# Mutating a nanobody against a DUF2288 protein

The target is a DUF2288 domain-containing protein from Pseudomonadota: MEQPPNISAPGNTATDSYQALKTKLNKETAKINWQELQRHYASGAVIAVANGNDLIEVACQFSLDNKEAVEQWLTSGAMVKVDDQQAAQWFEQQATLWAVVVAPWVLVQEIVQPL

The starting binder is a nanobody: ELQLVESGGGLVQAGGSLTVSCAASGDLSDYNSLGWSRQAPGKERELVAEIERSGITNYADTVKGRFTISRDNAKNTLYLQMNSLKPEDTAMYYCAAENPGGGGPSTHWGQGTQVTVSG

Folding the sequences together gives this model.
Amino acid sequence: MEQPPNISAPGNTATDSYQALKTKLNKETAKINWQELQRHYASGAVIAVANGNDLIEVACQFSLDNKEAVEQWLTSGAMVKVDDQQAAQWFEQQATLWAVVVAPWVLVQEIVQPL
Amino acid sequence: ELQLVESGGGLVQAGGSLTVSCAASGDLSDYNSLGWSRQAPGKERELVAEIERSGITNYADTVKGRFTISRDNAKNTLYLQMNSLKPEDTAMYYCAAENPGGGGPSTHWGQGTQVTVSG
Repeated sequence: MEQPPNISAPGNTATDSYQALKTKLNKETAKINWQELQRHYASGAVIAVANGNDLIEVACQFSLDNKEAVEQWLTSGAMVKVDDQQAAQWFEQQATLWAVVVAPWVLVQEIVQPL
Repeated sequence: ELQLVESGGGLVQAGGSLTVSCAASGDLSDYNSLGWSRQAPGKERELVAEIERSGITNYADTVKGRFTISRDNAKNTLYLQMNSLKPEDTAMYYCAAENPGGGGPSTHWGQGTQVTVSG
């Protein structure tokens, strides 16, 4: 194991404060049909979080303005702005997605393993 | 790690009723969606009933009107009341809790409770 132990998390974030933020963002996250997000997509505000990544952790780091974590995820492709191809696919599929708003962005993620 | 333990399964005659319960080691109110899925031998797992944090419920067409999902936050327990049971309801019933945040591993499953409907 050669990787730094803390690339995925801010250092020792105060447990109660960070947990409260996670709880808040979790409660603000909802399933939404892609059709409901067309205005946000048109303004370029929708960011997709790739499968395998924790949407709530990403939202937390956006809320904390953790530019280092956000840059790492963008560089790795763990998140991307939604492009026309993806938008058309979700529109045709009538896709339902997880969505959470961290202004000015809307973070979305596909539901890979529905109940 | 959240652990889910189902109970209340058993053998019941067609037309009968049964309630299955799901006890959780963690606070179920922390999850965006809770649900019951079932798997009969040789078939894929299918969603039976789902309750969102908001209270919105969703049911498979095959059980709508017969099954009721509910939760009791004070007891930290999820329920599925099954009425008018049919032999085709025979399956292993799994409790699940789902949060957003990633593919695959953000859904927690119990080990299941068997419901067998005779006649």

The site includes the target's helical residues N26, K27, L55 and I56, strand residues A30, K31, W98 and Q109, and loop residues such as T29, Q113 and L115. Numbering is sequential along each chain and follows no antibody scheme. All structures and binding changes here are computed predictions, not experimental observations.

Every mutation is in the binder, and each variant is compared with its parent, the best design so far.

## E98->W/G101->H

In CDR3, E98 forms a salt bridge with target K31 and packs against target W98 and L115, while G101 grazes target D54, L55 and Q109. What happens when both gain rings?

Predicted binding is weaker. No reliable pose emerges, so the lost charge and added bulk are only possible causes.

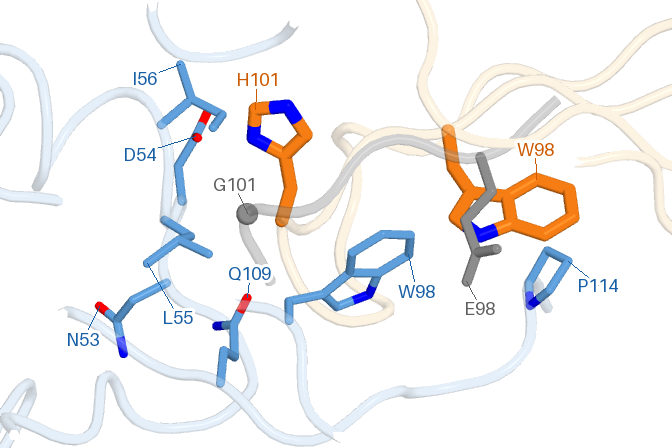
E98->W/G101->H near target D54, L55, W98 and Q109, with old side chains gray, new ones orange and target residues blue. Dashes in these pictures mark polar contacts in a single prediction; only those that persist from model to model count as bonds in the text.

## S33->D/G101->H

S33 in CDR1 lightly touches target K31 and L115. How does aspartate here fare alongside the same histidine?

The pair is predicted to impair binding, and its placement is uncertain. Histidine is a shared suspect, but neither variant isolates it.

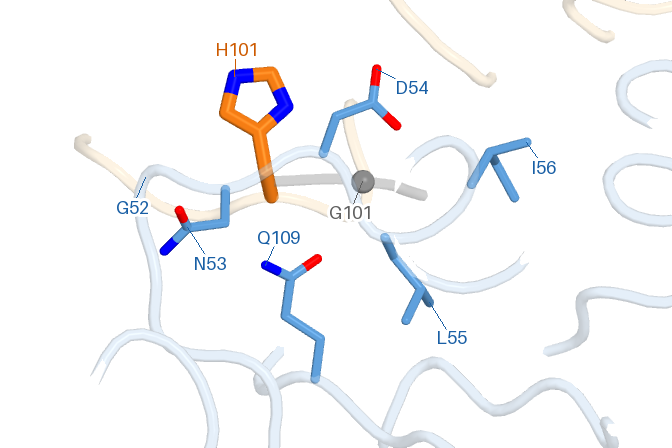
G101->H beside target D54, L55 and Q109.

## E98->Q/G104->N

Suppose E98 gives up the charge that pairs with target K31, and G104, which has no stable contact, becomes asparagine. What follows?

This variant is predicted to stabilize the complex and becomes the parent. Q98 keeps the packing and hydrogen-bonds to both target K31 and the Q113 backbone, while N104 finds no lasting partner. The amide's ability to donate as well as accept hydrogen bonds may help, though either mutation could contribute.

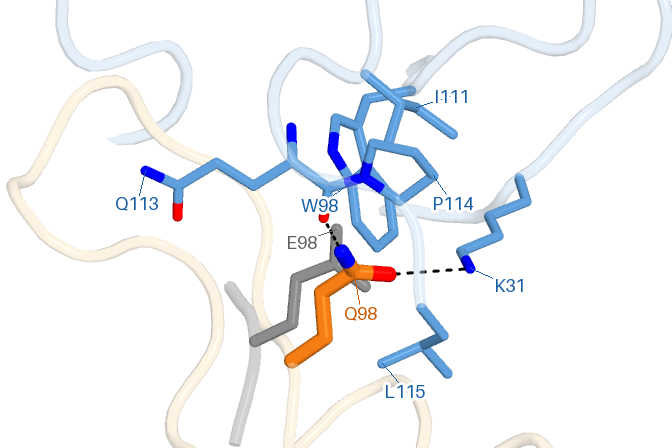
E98->Q among target K31, W98, Q113 and L115.

## G101->T/G102->F

G101 skims target N53, D54, L55 and Q109, and G102 bonds backbone to backbone with target N53. What do side chains do here?

They are predicted to be strongly deleterious, leaving no dependable pose. The loop may need glycine's small size or flexibility.

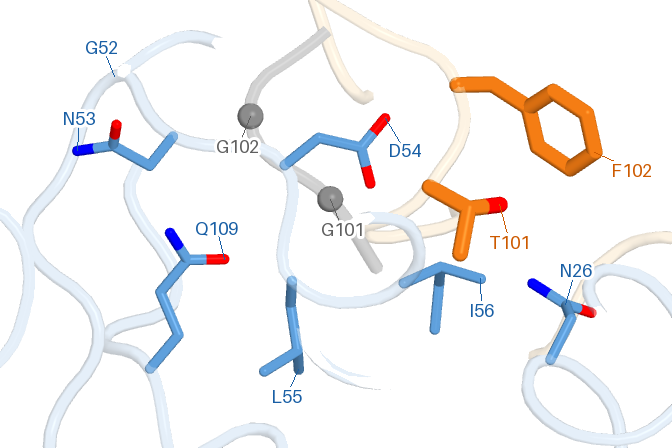
G101->T/G102->F laid onto the parent's pose, near target N53, D54 and Q109.

## N32->Y

N32 hydrogen-bonds to the target's T29 backbone and rests against target W98. How does tyrosine compare?

It is predicted to be neutral, and the parent stays. Y32 packs against target A30, K31 and W98, binder R53 takes over the T29 bond, and CDR3 contacts shift. Gains and losses may cancel.

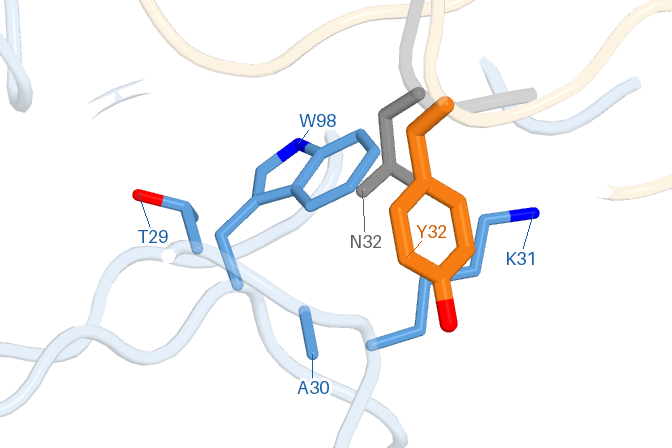
N32->Y beside target T29, A30, K31 and W98.

## N32->Y/N99->Q

What if that tyrosine comes with a longer amide in place of N99, which only brushes target N26 and W98?

Predicted binding is stronger, and both mutations carry forward. Y32 and R53 make the contacts just described, while Q99 remains peripheral. Glutamine therefore appears to help in the tyrosine background, although its contacts do not explain why.

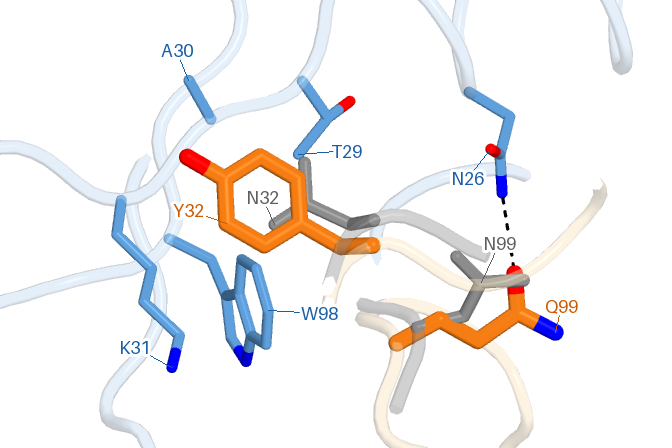
N32->Y/N99->Q near target N26, A30, K31 and W98.

## Y32->D

Y32 now covers target A30, K31 and W98. With that lysine nearby, what does an acid do?

It is predicted to destabilize the complex greatly. D32 keeps only the W98 contact and forms no salt bridge, probably sacrificing packing while bringing an unpaired charge to the interface.

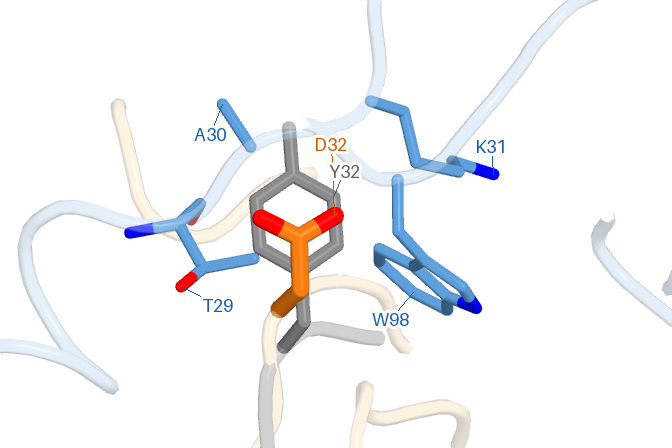
Y32->D beside target A30, K31 and W98.

## Q98->W/S106->Q

Q98 contacts target K31, W98, Q113 and L115, and the S106 backbone bonds to target Q113. What comes of enlarging both binder residues?

Predicted binding is much weaker, with no trustworthy pose. Tryptophan may be too bulky for the space that glutamine occupies.

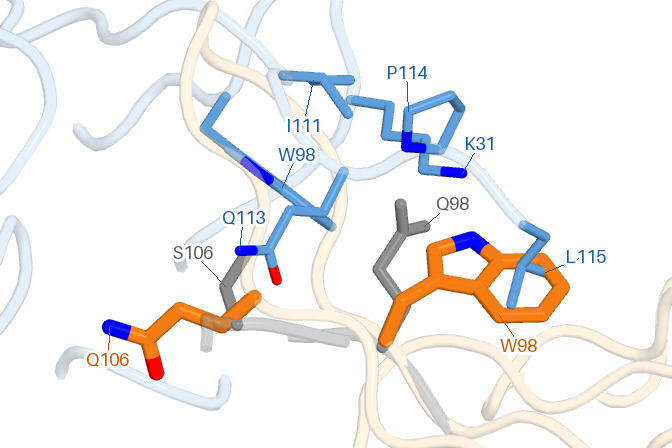
Q98->W/S106->Q laid onto the parent's pose, near target K31, W98, Q113 and L115.

## Q98->Y/G101->F

Tyrosine offers a hydroxyl to Q98's partners, target K31 and Q113. How does it fare with phenylalanine replacing G101, on the fringe of target L55 and I56?

The pair is predicted to impair binding severely. The binder cannot be placed reliably, and either ring could be responsible.

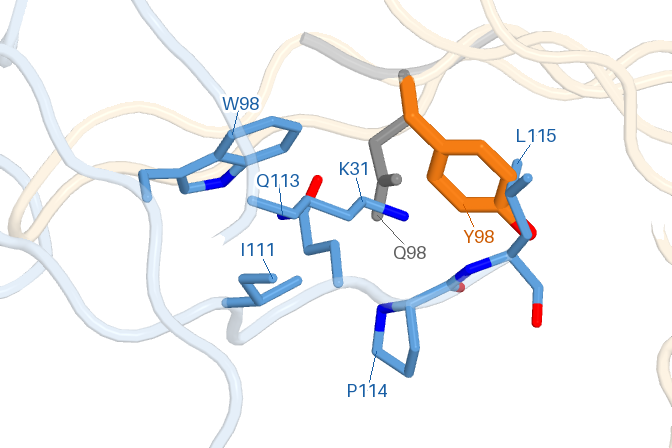
Q98->Y laid onto the parent's pose, among target K31, W98, Q113 and L115.

## A96->S

A96 only just reaches target L115. How much can one added hydroxyl matter?

It is predicted to be highly deleterious. S96 has no persistent contact, and the binder loses E50's salt bridge to target K31, Q98's packing against L115 and S106's bond to Q113. A polar group at the base of CDR3 may unsettle the surrounding interface.

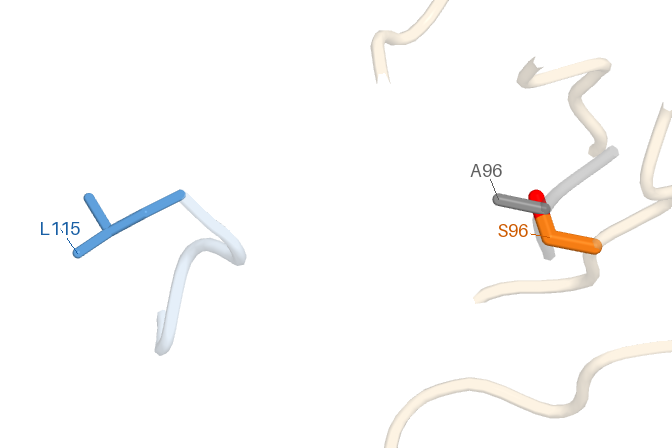
A96->S beside target L115.

## S33->P/A96->G

S33 and A96 both graze target L115. What if the first becomes rigid and the second flexible?

Predicted binding is far weaker, and the pose is unresolved. Together with the serine result, this hints that alanine suits position 96, though proline could also distort CDR1.

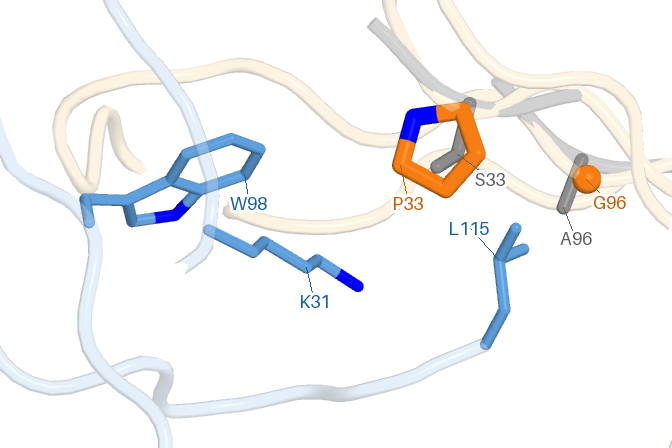
S33->P/A96->G near target K31, W98 and L115.

## Q98->E/T107->V

Q98 hydrogen-bonds to target K31 and Q113, and T107 both bonds to and packs against Q113. What does restoring the acid do when valine replaces threonine?

Predicted binding is about the same, so the parent stays. E98 regains its salt bridge and V107 packs against target Q113 and L115. However, hydrogen bonds to Q113 disappear, along with binder E50's salt bridge and binder W109's contact with L115, suggesting an even trade.

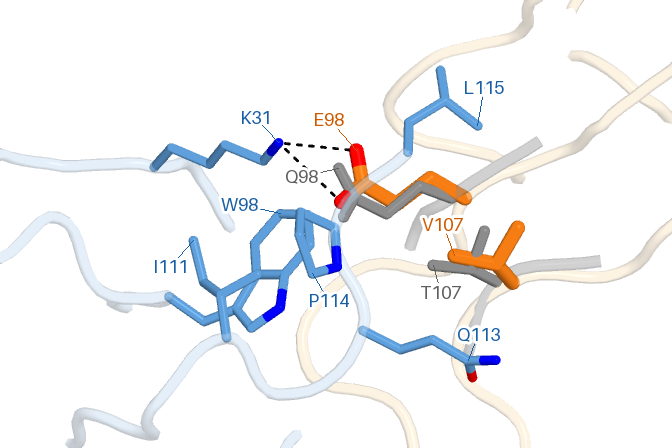
Q98->E/T107->V near target K31, W98, Q113 and L115.

## P100->T/P105->H

P100 sits against target T29, I56 and W98, while P105 brushes target Q113. How does the loop manage with both prolines replaced?

The variant is predicted to destabilize the complex. T100 gains a hydrogen bond to target N26 but loses I56, and H105 stays marginal. The new bond may not repay the lost packing and rigidity.

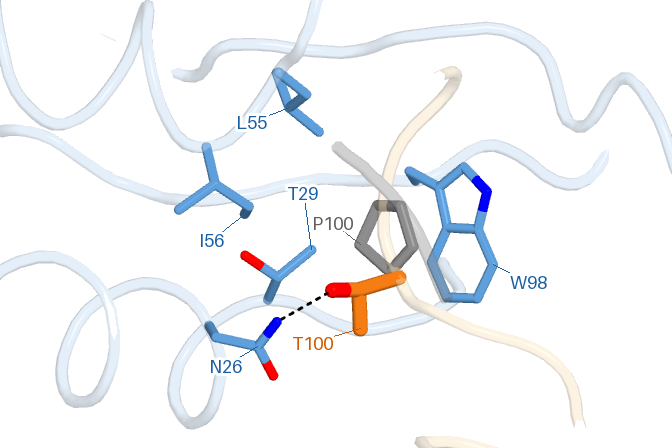
P100->T among target N26, T29, I56 and W98.

## Q98->I/S106->H

Q98 lies against the hydrophobic target residues W98 and L115. How does isoleucine fare there, with histidine replacing S106 beside target Q113?

This combination is predicted to be strongly deleterious and yields no clear pose. Isoleucine cannot make glutamine's side-chain hydrogen bonds, a plausible cost, but histidine may share the blame.

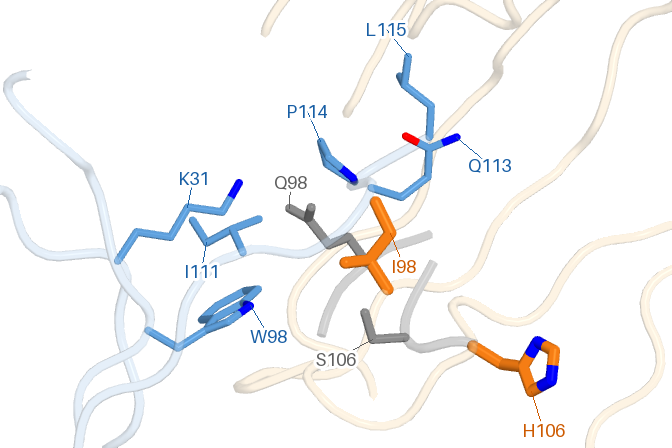
Q98->I/S106->H near target K31, W98, Q113 and L115.

## Y32->L/Q99->N

Can leucine stand in for Y32 against target A30, K31 and W98, while the lightly engaged Q99 returns to asparagine?

Predicted binding is much weaker. L32 touches target T29 and W98 but leaves A30 and K31, and binder R53 and P100 lose their T29 contacts. Both the altered packing and the reversal at 99 probably contribute.

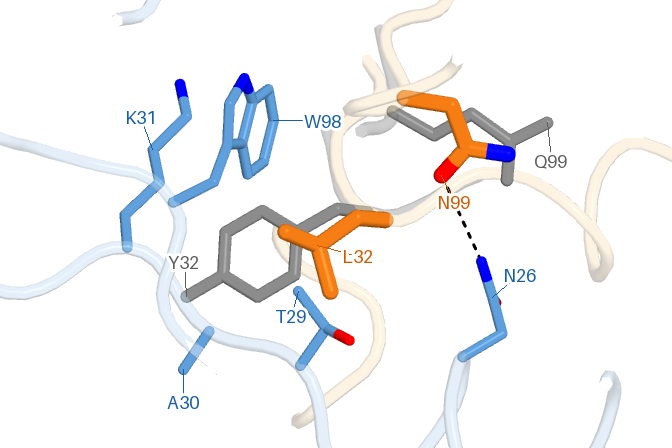
Y32->L/Q99->N near target N26, T29, A30, K31 and W98.

## Y32->F/G103->D

What if Y32 keeps the ring that covers target A30, K31 and W98 but drops its hydroxyl, while G103, grazing target D54, becomes aspartate?

The pair is predicted to impair binding. F32 retains those contacts, but D103 has no steady partner, and the S106 and T107 backbones lose bonds to target Q113 despite gains elsewhere in CDR3. Repulsion from D54 may shift the loop, and the hydroxyl's own value remains unknown.

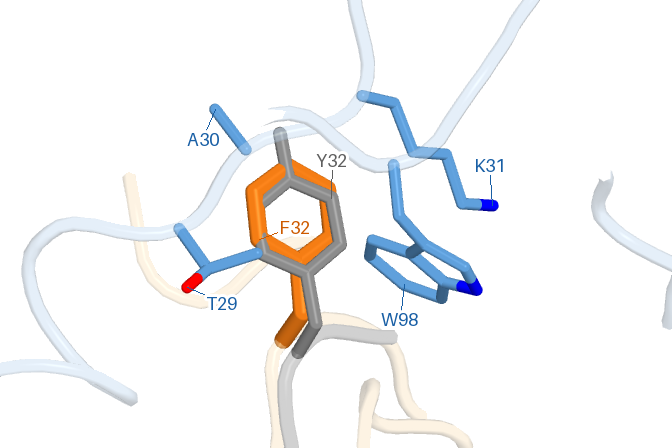
Y32->F beside target A30, K31 and W98.

## Q99->R

Q99 makes only glancing contact with target N26 and W98. What does a long, positive side chain change?

Arginine is predicted to improve binding and joins the parent. R99 itself merely brushes target W98, while the binder's D30 backbone gains a hydrogen bond to target N26. The benefit may be indirect, through loop positioning or electrostatics.

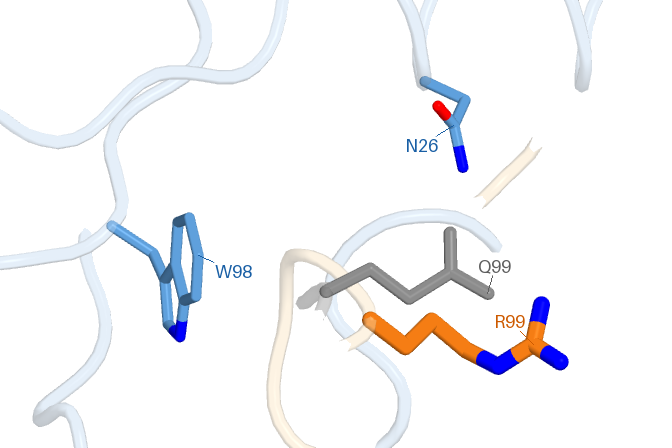
Q99->R near target N26 and W98.

## Y32->N/G101->S

With R99 present, what happens if Y32, still against target A30, K31 and W98, reverts, and G101, skimming target L55, W98 and Q109, becomes serine?

Predicted binding is weaker. N32 bonds to the target backbone at N26 and T29 but loses A30 and K31. Binder R53 loses its T29 bond, and G102 its bond to Q109. Reduced packing, a disturbed glycine stretch or both could explain this.

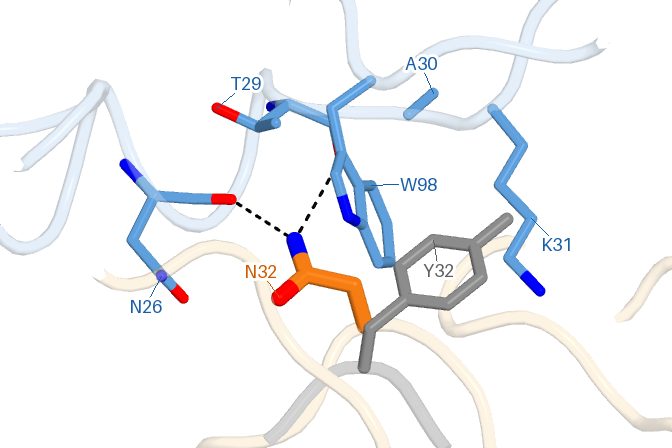
Y32->N among target N26, T29, A30, K31 and W98.

## N104->P

N104 scarcely touches target Q113. Does stiffening the backbone here make a difference?

The mutation is predicted to be neutral and is not kept. P104 only grazes target G52, consistent with a tolerant position at the interface's edge.

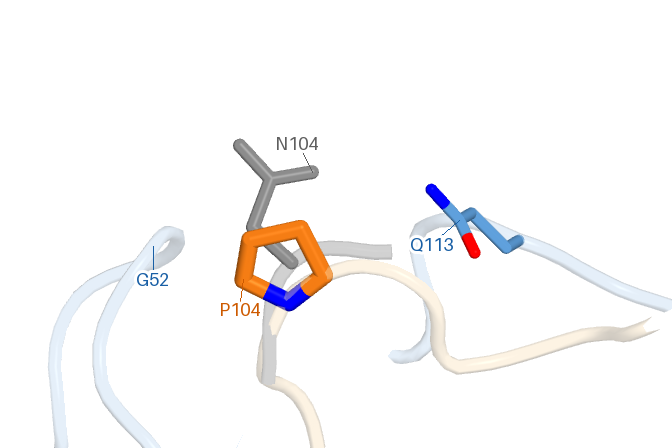
N104->P near target G52 and Q113.

## What this target wants from a binder

The best design carries N32->Y/E98->Q/N99->R/G104->N: ELQLVESGGGLVQAGGSLTVSCAASGDLSDYYSLGWSRQAPGKERELVAEIERSGITNYADTVKGRFTISRDNAKNTLYLQMNSLKPEDTAMYYCAAQRPGGGNPSTHWGQGTQVTVSG

Its predicted binding is far stronger than the starting design's, with moderate confidence in the modelled interface.

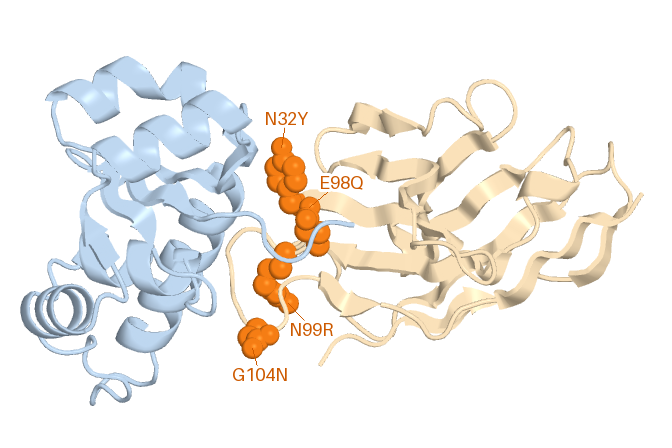
The final complex, with the target pale blue, the binder pale orange and side chains that differ from the start as orange spheres.

The predictions favor a binder that surrounds target K31, W98 and L115. At binder position 32 they favor tyrosine, whose ring spans target A30, K31 and W98. At 98 they favor a slender polar partner for K31, namely glutamine, or glutamate when paired with V107. Arginine is preferred at 99 despite little direct contact.

Around these, binder E50 pairs with target K31, R53 bonds to N26 and T29, P100 packs against T29 and W98, S106 and T107 hold Q113, and W109 meets L115.

The predictions disfavor aspartate at 32 and serine at 96. Less certainly, because those mutations come in pairs, they argue against aromatic or purely hydrophobic residues at 98 and against replacing P100 or the glycines at 101 to 103.